# Editing a nanobody against a Thermaerobacter anti-anti-sigma factor

The target, an anti-anti-sigma regulatory factor from Thermaerobacter: MDDVLQLPAGSGHRLLLNGDLDFERAERIAAALQRYAGGPVVLDLSRCQFIDSTGIGVLVDALRSYAARGIEVTAVRVRPAVFEVLEIVGAVDVFGRGLFEIVLDEGEDA

The starting binder, a 122-residue nanobody: QVQLVESGGGMVQPGGSLRLSCAASGFTISGYIMSWVRRAPGKGPEWVSTIFLKPGSTYYADSVKGRFTISRDNAKNTLYLQMNSLKPEDTALYYCARLDGDRELGRGFLHWGQGTQVTVSS

This is the structural model for those sequences.
Amino acid sequence: MDDVLQLPAGSGHRLLLNGDLDFERAERIAAALQRYAGGPVVLDLSRCQFIDSTGIGVLVDALRSYAARGIEVTAVRVRPAVFEVLEIVGAVDVFGRGLFEIVLDEGEDA
Amino acid sequence: QVQLVESGGGMVQPGGSLRLSCAASGFTISGYIMSWVRRAPGKGPEWVSTIFLKPGSTYYADSVKGRFTISRDNAKNTLYLQMNSLKPEDTALYYCARLDGDRELGRGFLHWGQGTQVTVSS
Repeated sequence: MDDVLQLPAGSGHRLLLNGDLDFERAERIAAALQRYAGGPVVLDLSRCQFIDSTGIGVLVDALRSYAARGIEVTAVRVRPAVFEVLEIVGAVDVFGRGLFEIVLDEGEDA
Repeated sequence: QVQLVESGGGMVQPGGSLRLSCAASGFTISGYIMSWVRRAPGKGPEWVSTIFLKPGSTYYADSVKGRFTISRDNAKNTLYLQMNSLKPEDTALYYCARLDGDRELGRGFLHWGQGTQVTVSS
């Protein structure tokens, strides 16, 4: 099972992380996020129930990389527990509160 | 047993400086995202600064950017916050926080110290 599913979304894509963003998966997810070079992107973490320090680093690095490469991130979809963690560590303030979409259900493949 | 002990707070005049320390025990500080968070009287927690695992990866709230510097000394297992050009608005209880998580409960949370008081007044 791929750690990141790339799904069409408008003129770009939705990158759906298929599980938790944690130490075990961080390197593979980081590589997959870095390989993306298409149009506008939605980063979909709605299947992510748990995120750790390494995982937050991967997310922050990806957002910085996309900005530097001129790839528009249109939304970061997160569950409430993950959003709370991102807020406390400052990621929400750094990247803008309006970027984050809080979702209650897991993301669909279609 | 994880412990975070903040120190270095005190009373200082506007324009002054303080350096806060956070001594960590029960874990290795270099393996975790570490943050400073503050609570002003009657207010909820306000994020101040975060240091990530990758060297040089530090971030600051707009209100402190250019005046505060977060750092850590891995040999001493200690996190620091250098605070310069202090303003009355910086008066707060300052906490050192480690991001942690409990996979069995499916959520993340911060370990917090007891805090150290910083008071900036004329």

Every structure and binding effect described here was computed, not measured. Residues are numbered sequentially along each chain, not by an antibody scheme.

The site centred on a largely hydrophobic helical surface of the target, including Ile56, Val60, Val85, Ile88, Val89 and Val94. Target Asp61 and Arg64 faced the binder's CDR2 loop, while target loop residues Asp20, Asp22 and Phe50 met CDR3. The binder's CDR1 and framework Trp47 also made contact. Each trial was compared with its parent, the best design up to that point.

## Trial 1: S57N

Binder Ser57, in CDR2, only grazed target Arg64. The S57N substitution was predicted to be roughly neutral for affinity, and the parent was kept. The longer asparagine formed hydrogen bonds with target Asp61 and Arg64, but such bonds may do little more than replace those already made with water.

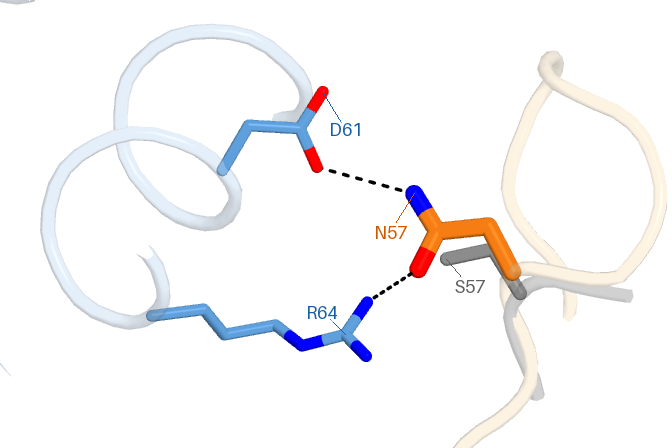
S57N beside target Asp61 and Arg64, with the old side chain gray, the new one orange and target residues blue. Here and below, any dashes link polar atoms that lie close in one sampled model; the text counts only contacts that most of the models share.

## Trial 2: T50L

Binder Thr50, in CDR2, hydrogen-bonded to the backbone of target Val89. With T50L installed, the nanobody was modelled as a far inferior binder, and the edit was dropped. No reliable pose emerged. Leucine is bulkier and has no hydroxyl, so it probably crowded the site while giving up the hydrogen bond.

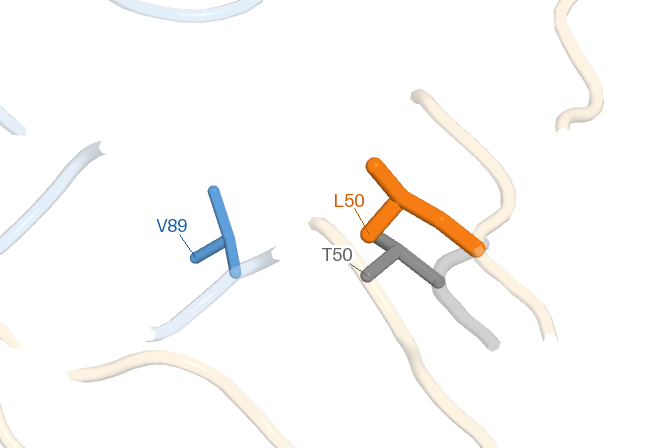
T50L beside target Val89.

## Trial 3: S35I and T50I

Isoleucine replaced both binder Ser35, a CDR1 residue that brushed target Val89, and Thr50, which bonded to that valine's backbone. The pair came out far behind the parent in the prediction and was discarded. The binder could not be placed with confidence. Isoleucine keeps threonine's branching but not its hydroxyl, which again suggested a need for the hydrogen bond, although extra bulk at position 35 could also have been responsible.

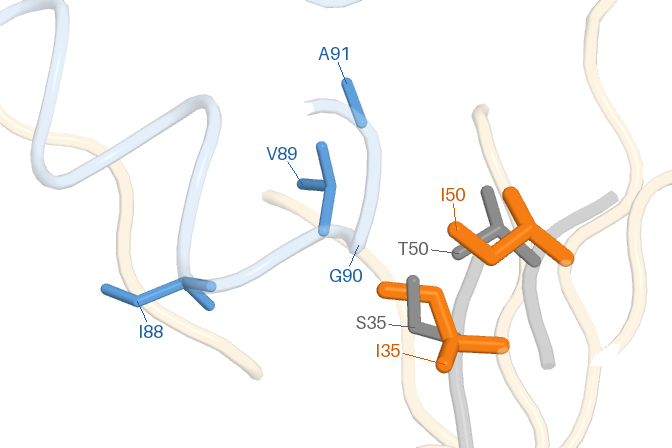
T50I and S35I with target Ile88, Val89, Gly90 and Ala91.

## Trial 4: F52V

The ring of binder Phe52, in CDR2, lay against target Ile56, Gly57 and Val60. Carrying F52V, the binder was predicted to bind worse than the parent, which stayed in place. The variant's pose was uncertain. In this background, valine may have been too small to replace the ring's packing.

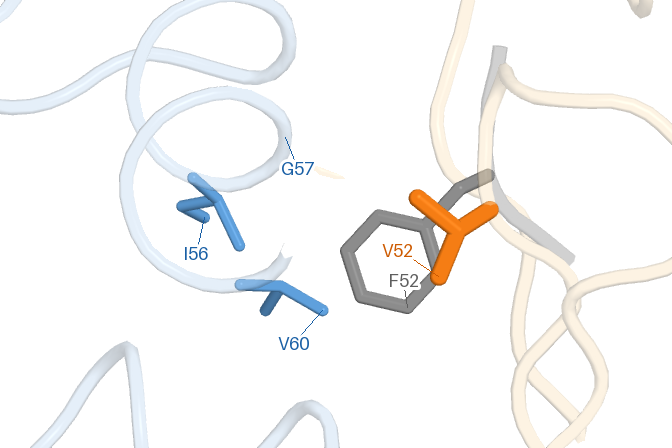
F52V with target Ile56, Gly57 and Val60.

## Trial 5: I33V

Binder Ile33, in CDR1, rested against target Ser53, Ile56 and Val89, and its backbone hydrogen-bonded to that serine. The I33V substitution enhanced predicted affinity, giving a new parent. Valine kept these interactions except the one with target Ile56. The contacts did not explain the gain, though a shorter hydrophobic side chain may have fitted more easily.

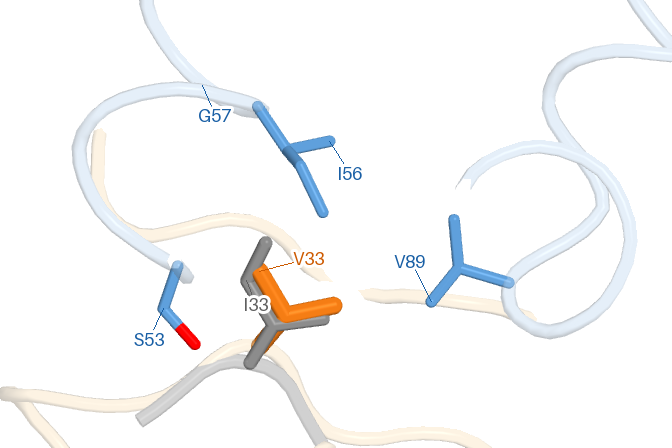
I33V with target Ser53, Ile56, Gly57 and Val89.

## Trial 6: F52V alongside Val33

In the new parent, binder Phe52 touched target Ile56 and Val60. With F52V installed, the nanobody was modelled as a superior binder, and the edit was carried forward.

Binder Val52 sat against target Gly57, and binder Val33 reached target Ile56. The backbone of binder Thr58 gained a hydrogen bond to target Arg64, while binder Tyr59 left that arginine and bonded to the backbone of target Val89. Smaller side chains at both 33 and 52 may have let the binder settle differently. The same edit had hurt alongside Ile33, so its value depended on the surrounding sequence.

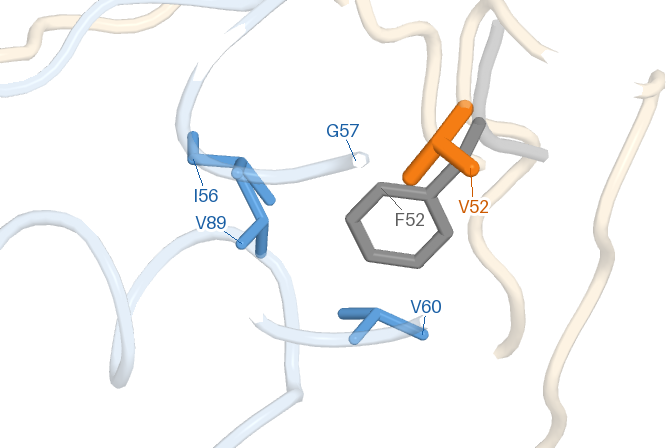
F52V with target Ile56, Gly57, Val60 and Val89.

## Trial 7: T50V and P55R

In CDR2, binder Thr50 both touched and hydrogen-bonded to target Val89, whereas Pro55 had no lasting contact. Together, T50V and P55R were computed to fall far behind the parent and were not kept. There was no dependable pose. Valine nearly matches threonine in shape, which pointed toward the missing hydroxyl, but replacing a rigid proline could also have disturbed the loop.

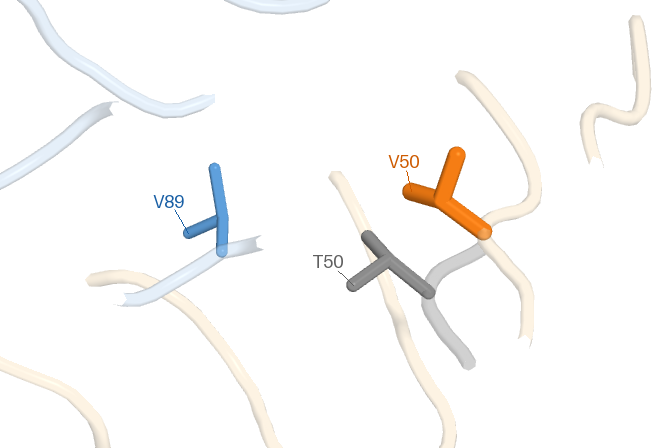
T50V beside target Val89.

## Trial 8: V33Q and L53H

Binder Val33 contacted target Ser53, Ile56 and Val89, and binder Leu53, in CDR2, lay against target Ser53 and Thr54. Carrying V33Q and L53H, the binder was expected to bind far worse than the parent, and both edits were dropped. Its placement was unresolved. A long, polar glutamine plausibly suited the hydrophobic surface poorly, but its effect could not be separated from the histidine's.

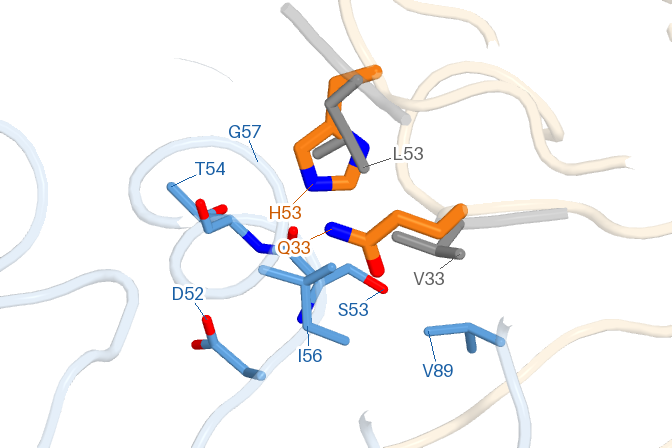
V33Q and L53H, laid onto the earlier design's pose, with target Asp52, Ser53, Thr54, Ile56, Gly57 and Val89.

## Trial 9: G56D and G101L

Binder Gly56, in CDR2, had no persistent contact, and Gly101, in CDR3, just skimmed target Phe50. The G56D and G101L substitutions together enhanced predicted affinity, and both entered the parent.

Binder Leu101 lay against target Phe50, Asp52 and Val85, while binder Asp56 found no regular partner. Binder Val33 lost its hydrogen bond to target Ser53 and its contact with Ile56, and binder Leu99 left target Val85. The new leucine packing may have outweighed these losses, or the aspartate may have helped indirectly.

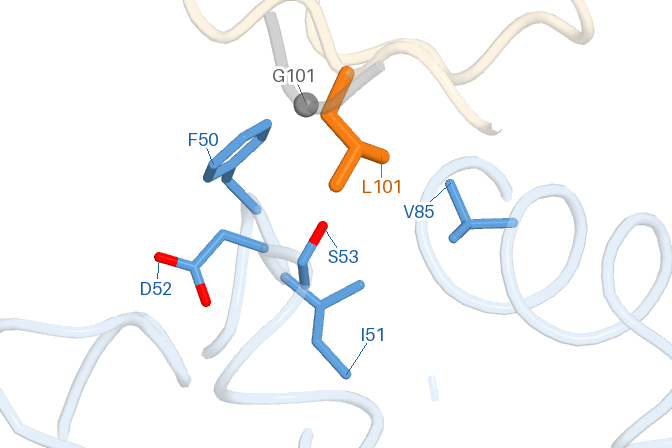
G101L with target Phe50, Ile51, Asp52, Ser53 and Val85.

## Trial 10: S35W and T58E

Binder Ser35 lightly touched target Val89, and binder Thr58 bonded through its backbone to target Arg64. With S35W and T58E installed, the nanobody was predicted to be a far inferior binder, so the parent stood. No convincing pose was found. Glutamate could in principle keep a backbone bond, making crowding by tryptophan the likelier cause, though neither edit was tried alone.

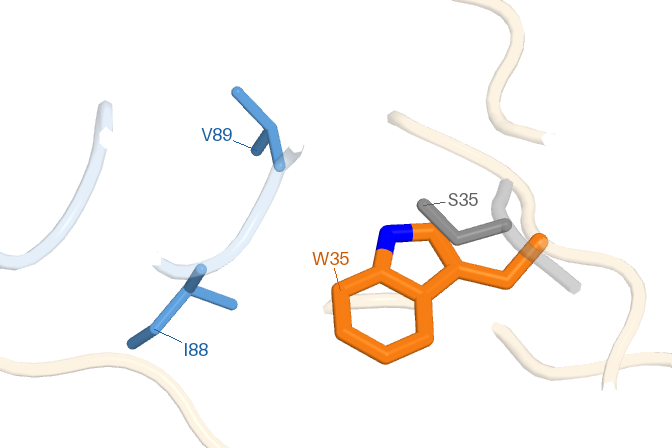
S35W with target Ile88 and Val89.

## Trial 11: Y59A

Binder Tyr59, in CDR2, spread across target Val60, Val89, Gly90, Ala91 and Val94 and hydrogen-bonded to the Val89 backbone. In the computation, Y59A finished far behind the parent and was rejected. Alanine made only glancing contact with target Arg64 and Val94. Losing both the ring's packing and the hydroxyl's bond probably accounted for the drop.

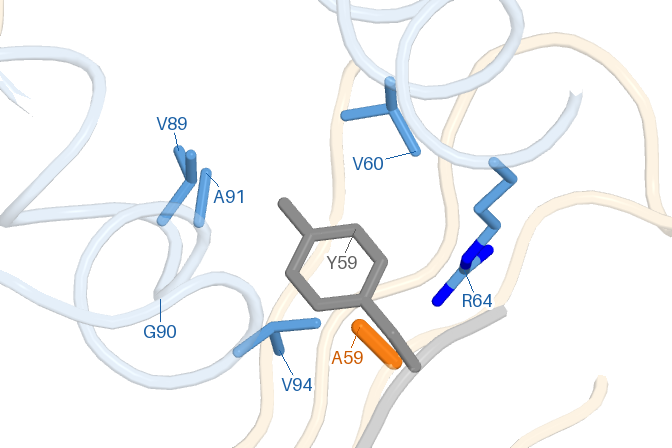
Y59A with target Val60, Arg64, Val89, Gly90, Ala91 and Val94.

## Trial 12: K54H

Binder Lys54, in CDR2, had begun with a salt bridge to target Asp61 but had no stable contact in this parent. Carrying K54H, the binder was predicted to bind much like the parent, which was retained. Histidine grazed target Asp61, and binder Trp47 lost contact with target Val94. The lysine apparently had little left to contribute.

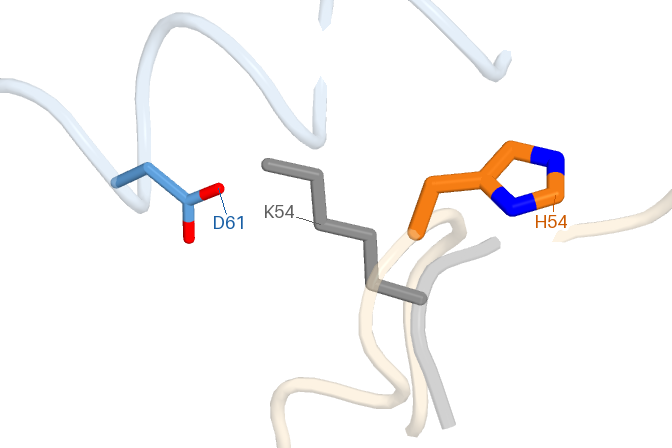
K54H beside target Asp61.

## Trial 13: L53H and L101W

Binder Leu53 touched target Ser53, and binder Leu101 touched target Phe50, Asp52 and Val85. The L53H and L101W substitutions greatly reduced predicted affinity and were discarded.

Binder His53 contacted target Ser53 and Thr54, hydrogen-bonding to the latter. Binder Trp101 met target Phe50, Ile51 and Val85, and binder Leu99 regained that valine. However, binder Arg103 lost its salt bridges to target Asp20 and Asp22. The large indole may have shifted CDR3 at the expense of those charge pairs, although the histidine could have shared the blame.

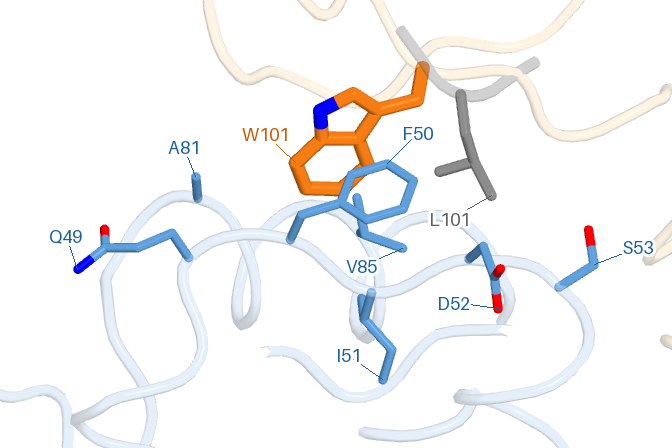
L101W with target Gln49, Phe50, Ile51, Asp52, Ser53, Ala81 and Val85.

## Trial 14: L101Q

Binder Leu101 still lay against target Phe50, Asp52 and Val85. With L101Q installed, the nanobody was modelled as a roughly equivalent binder, leaving the parent unchanged. Glutamine kept contact with target Phe50 and bonded to the backbone of target Ile51, while binder Leu99 picked up target Val85. These gains may have offset the lost packing, suggesting that leucine was not essential here.

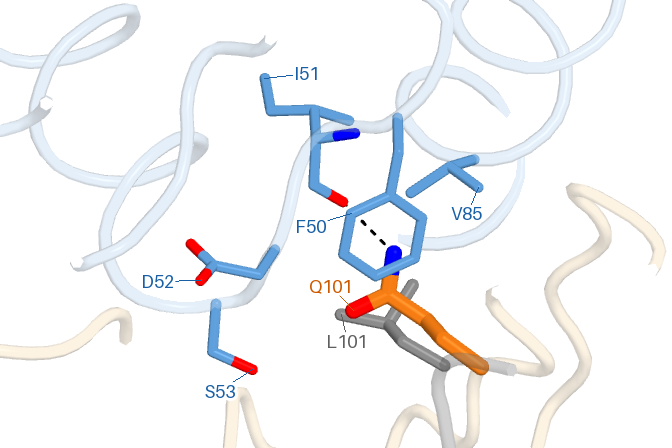
L101Q with target Phe50, Ile51, Asp52, Ser53 and Val85.

## Trial 15: L101G and R103K

Binder Leu101 contacted target Phe50, Asp52 and Val85. Binder Arg103, also in CDR3, touched the same phenylalanine and formed salt bridges with target Asp20 and Asp22. Together, L101G and R103K came out ahead of the parent in the prediction and were carried forward.

Lysine kept the arginine's contacts, despite lying near the like charge of target Arg25, while the restored glycine only skimmed target Phe50. Binder Val33 recovered its backbone bond to target Ser53, and both it and binder Leu99 now touched target Ile56. The pair may have allowed better seating on the helical surface, but neither edit could be credited alone.

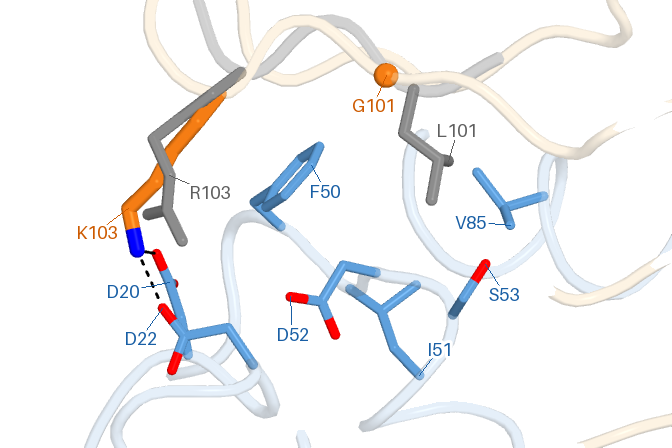
R103K and L101G with target Asp20, Asp22, Phe50, Ile51, Asp52, Ser53 and Val85.

## Trial 16: Y32S

Binder Tyr32, in CDR1, made only marginal contact with target Ser53. Carrying Y32S, the binder was expected to bind far worse than the parent, and the edit was dropped. No trustworthy pose remained. So slight a contact did not explain the loss; the ring may instead have supported the binder's own loops.

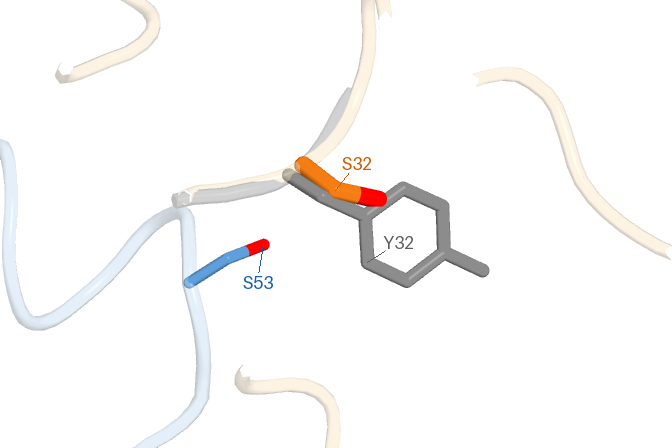
Y32S beside target Ser53.

## The resulting design

The best design overall came from trial 15: QVQLVESGGGMVQPGGSLRLSCAASGFTISGYVMSWVRRAPGKGPEWVSTIVLKPDSTYYADSVKGRFTISRDNAKNTLYLQMNSLKPEDTALYYCARLDGDKELGRGFLHWGQGTQVTVSS

It carried I33V, F52V, G56D and R103K, with position 101 back at glycine. It was predicted to bind far better than the starting nanobody, and its interface was modelled with confidence.

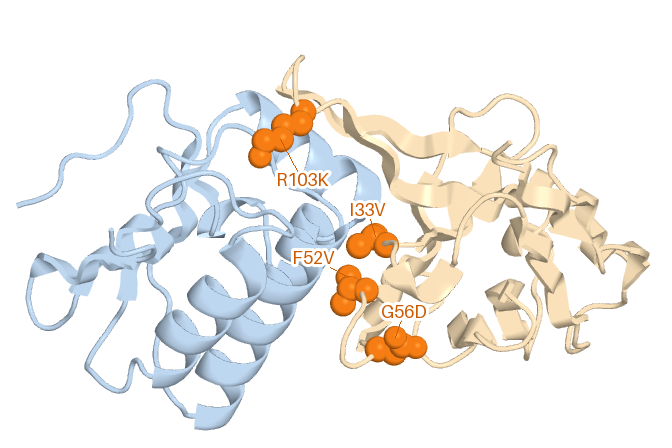
The whole final complex, with the target pale blue, the binder pale orange and side chains that differ from the start as orange spheres.

## What this target wants from a binder

The predictions favored hydrophobic cover around target Val89, combined with hydrogen bonds to its backbone from binder Trp47, Thr50 and Tyr59. Single edits supported a small hydroxyl-bearing side chain at 50 and tyrosine at 59. Binder Leu99 and Leu110 extended the cover to target Val85 and Ile88, although they, like Trp47, were never varied.

Compact valines were favored at binder positions 33 and 52, the latter only once Val33 was present. A positive side chain at 103 suited target Asp20 and Asp22, with lysine alongside Gly101 faring best. Binder Asp56 was carried along without a demonstrated role, and the polar swaps at 54 and 57 brought no predicted gain.

The predictions argued against shrinking binder Tyr32 or Tyr59 and against a purely hydrophobic residue at 50. More tentatively, since these edits came in pairs, they disfavored bulk at 35, glutamine at 33, histidine at 53 and tryptophan at 101.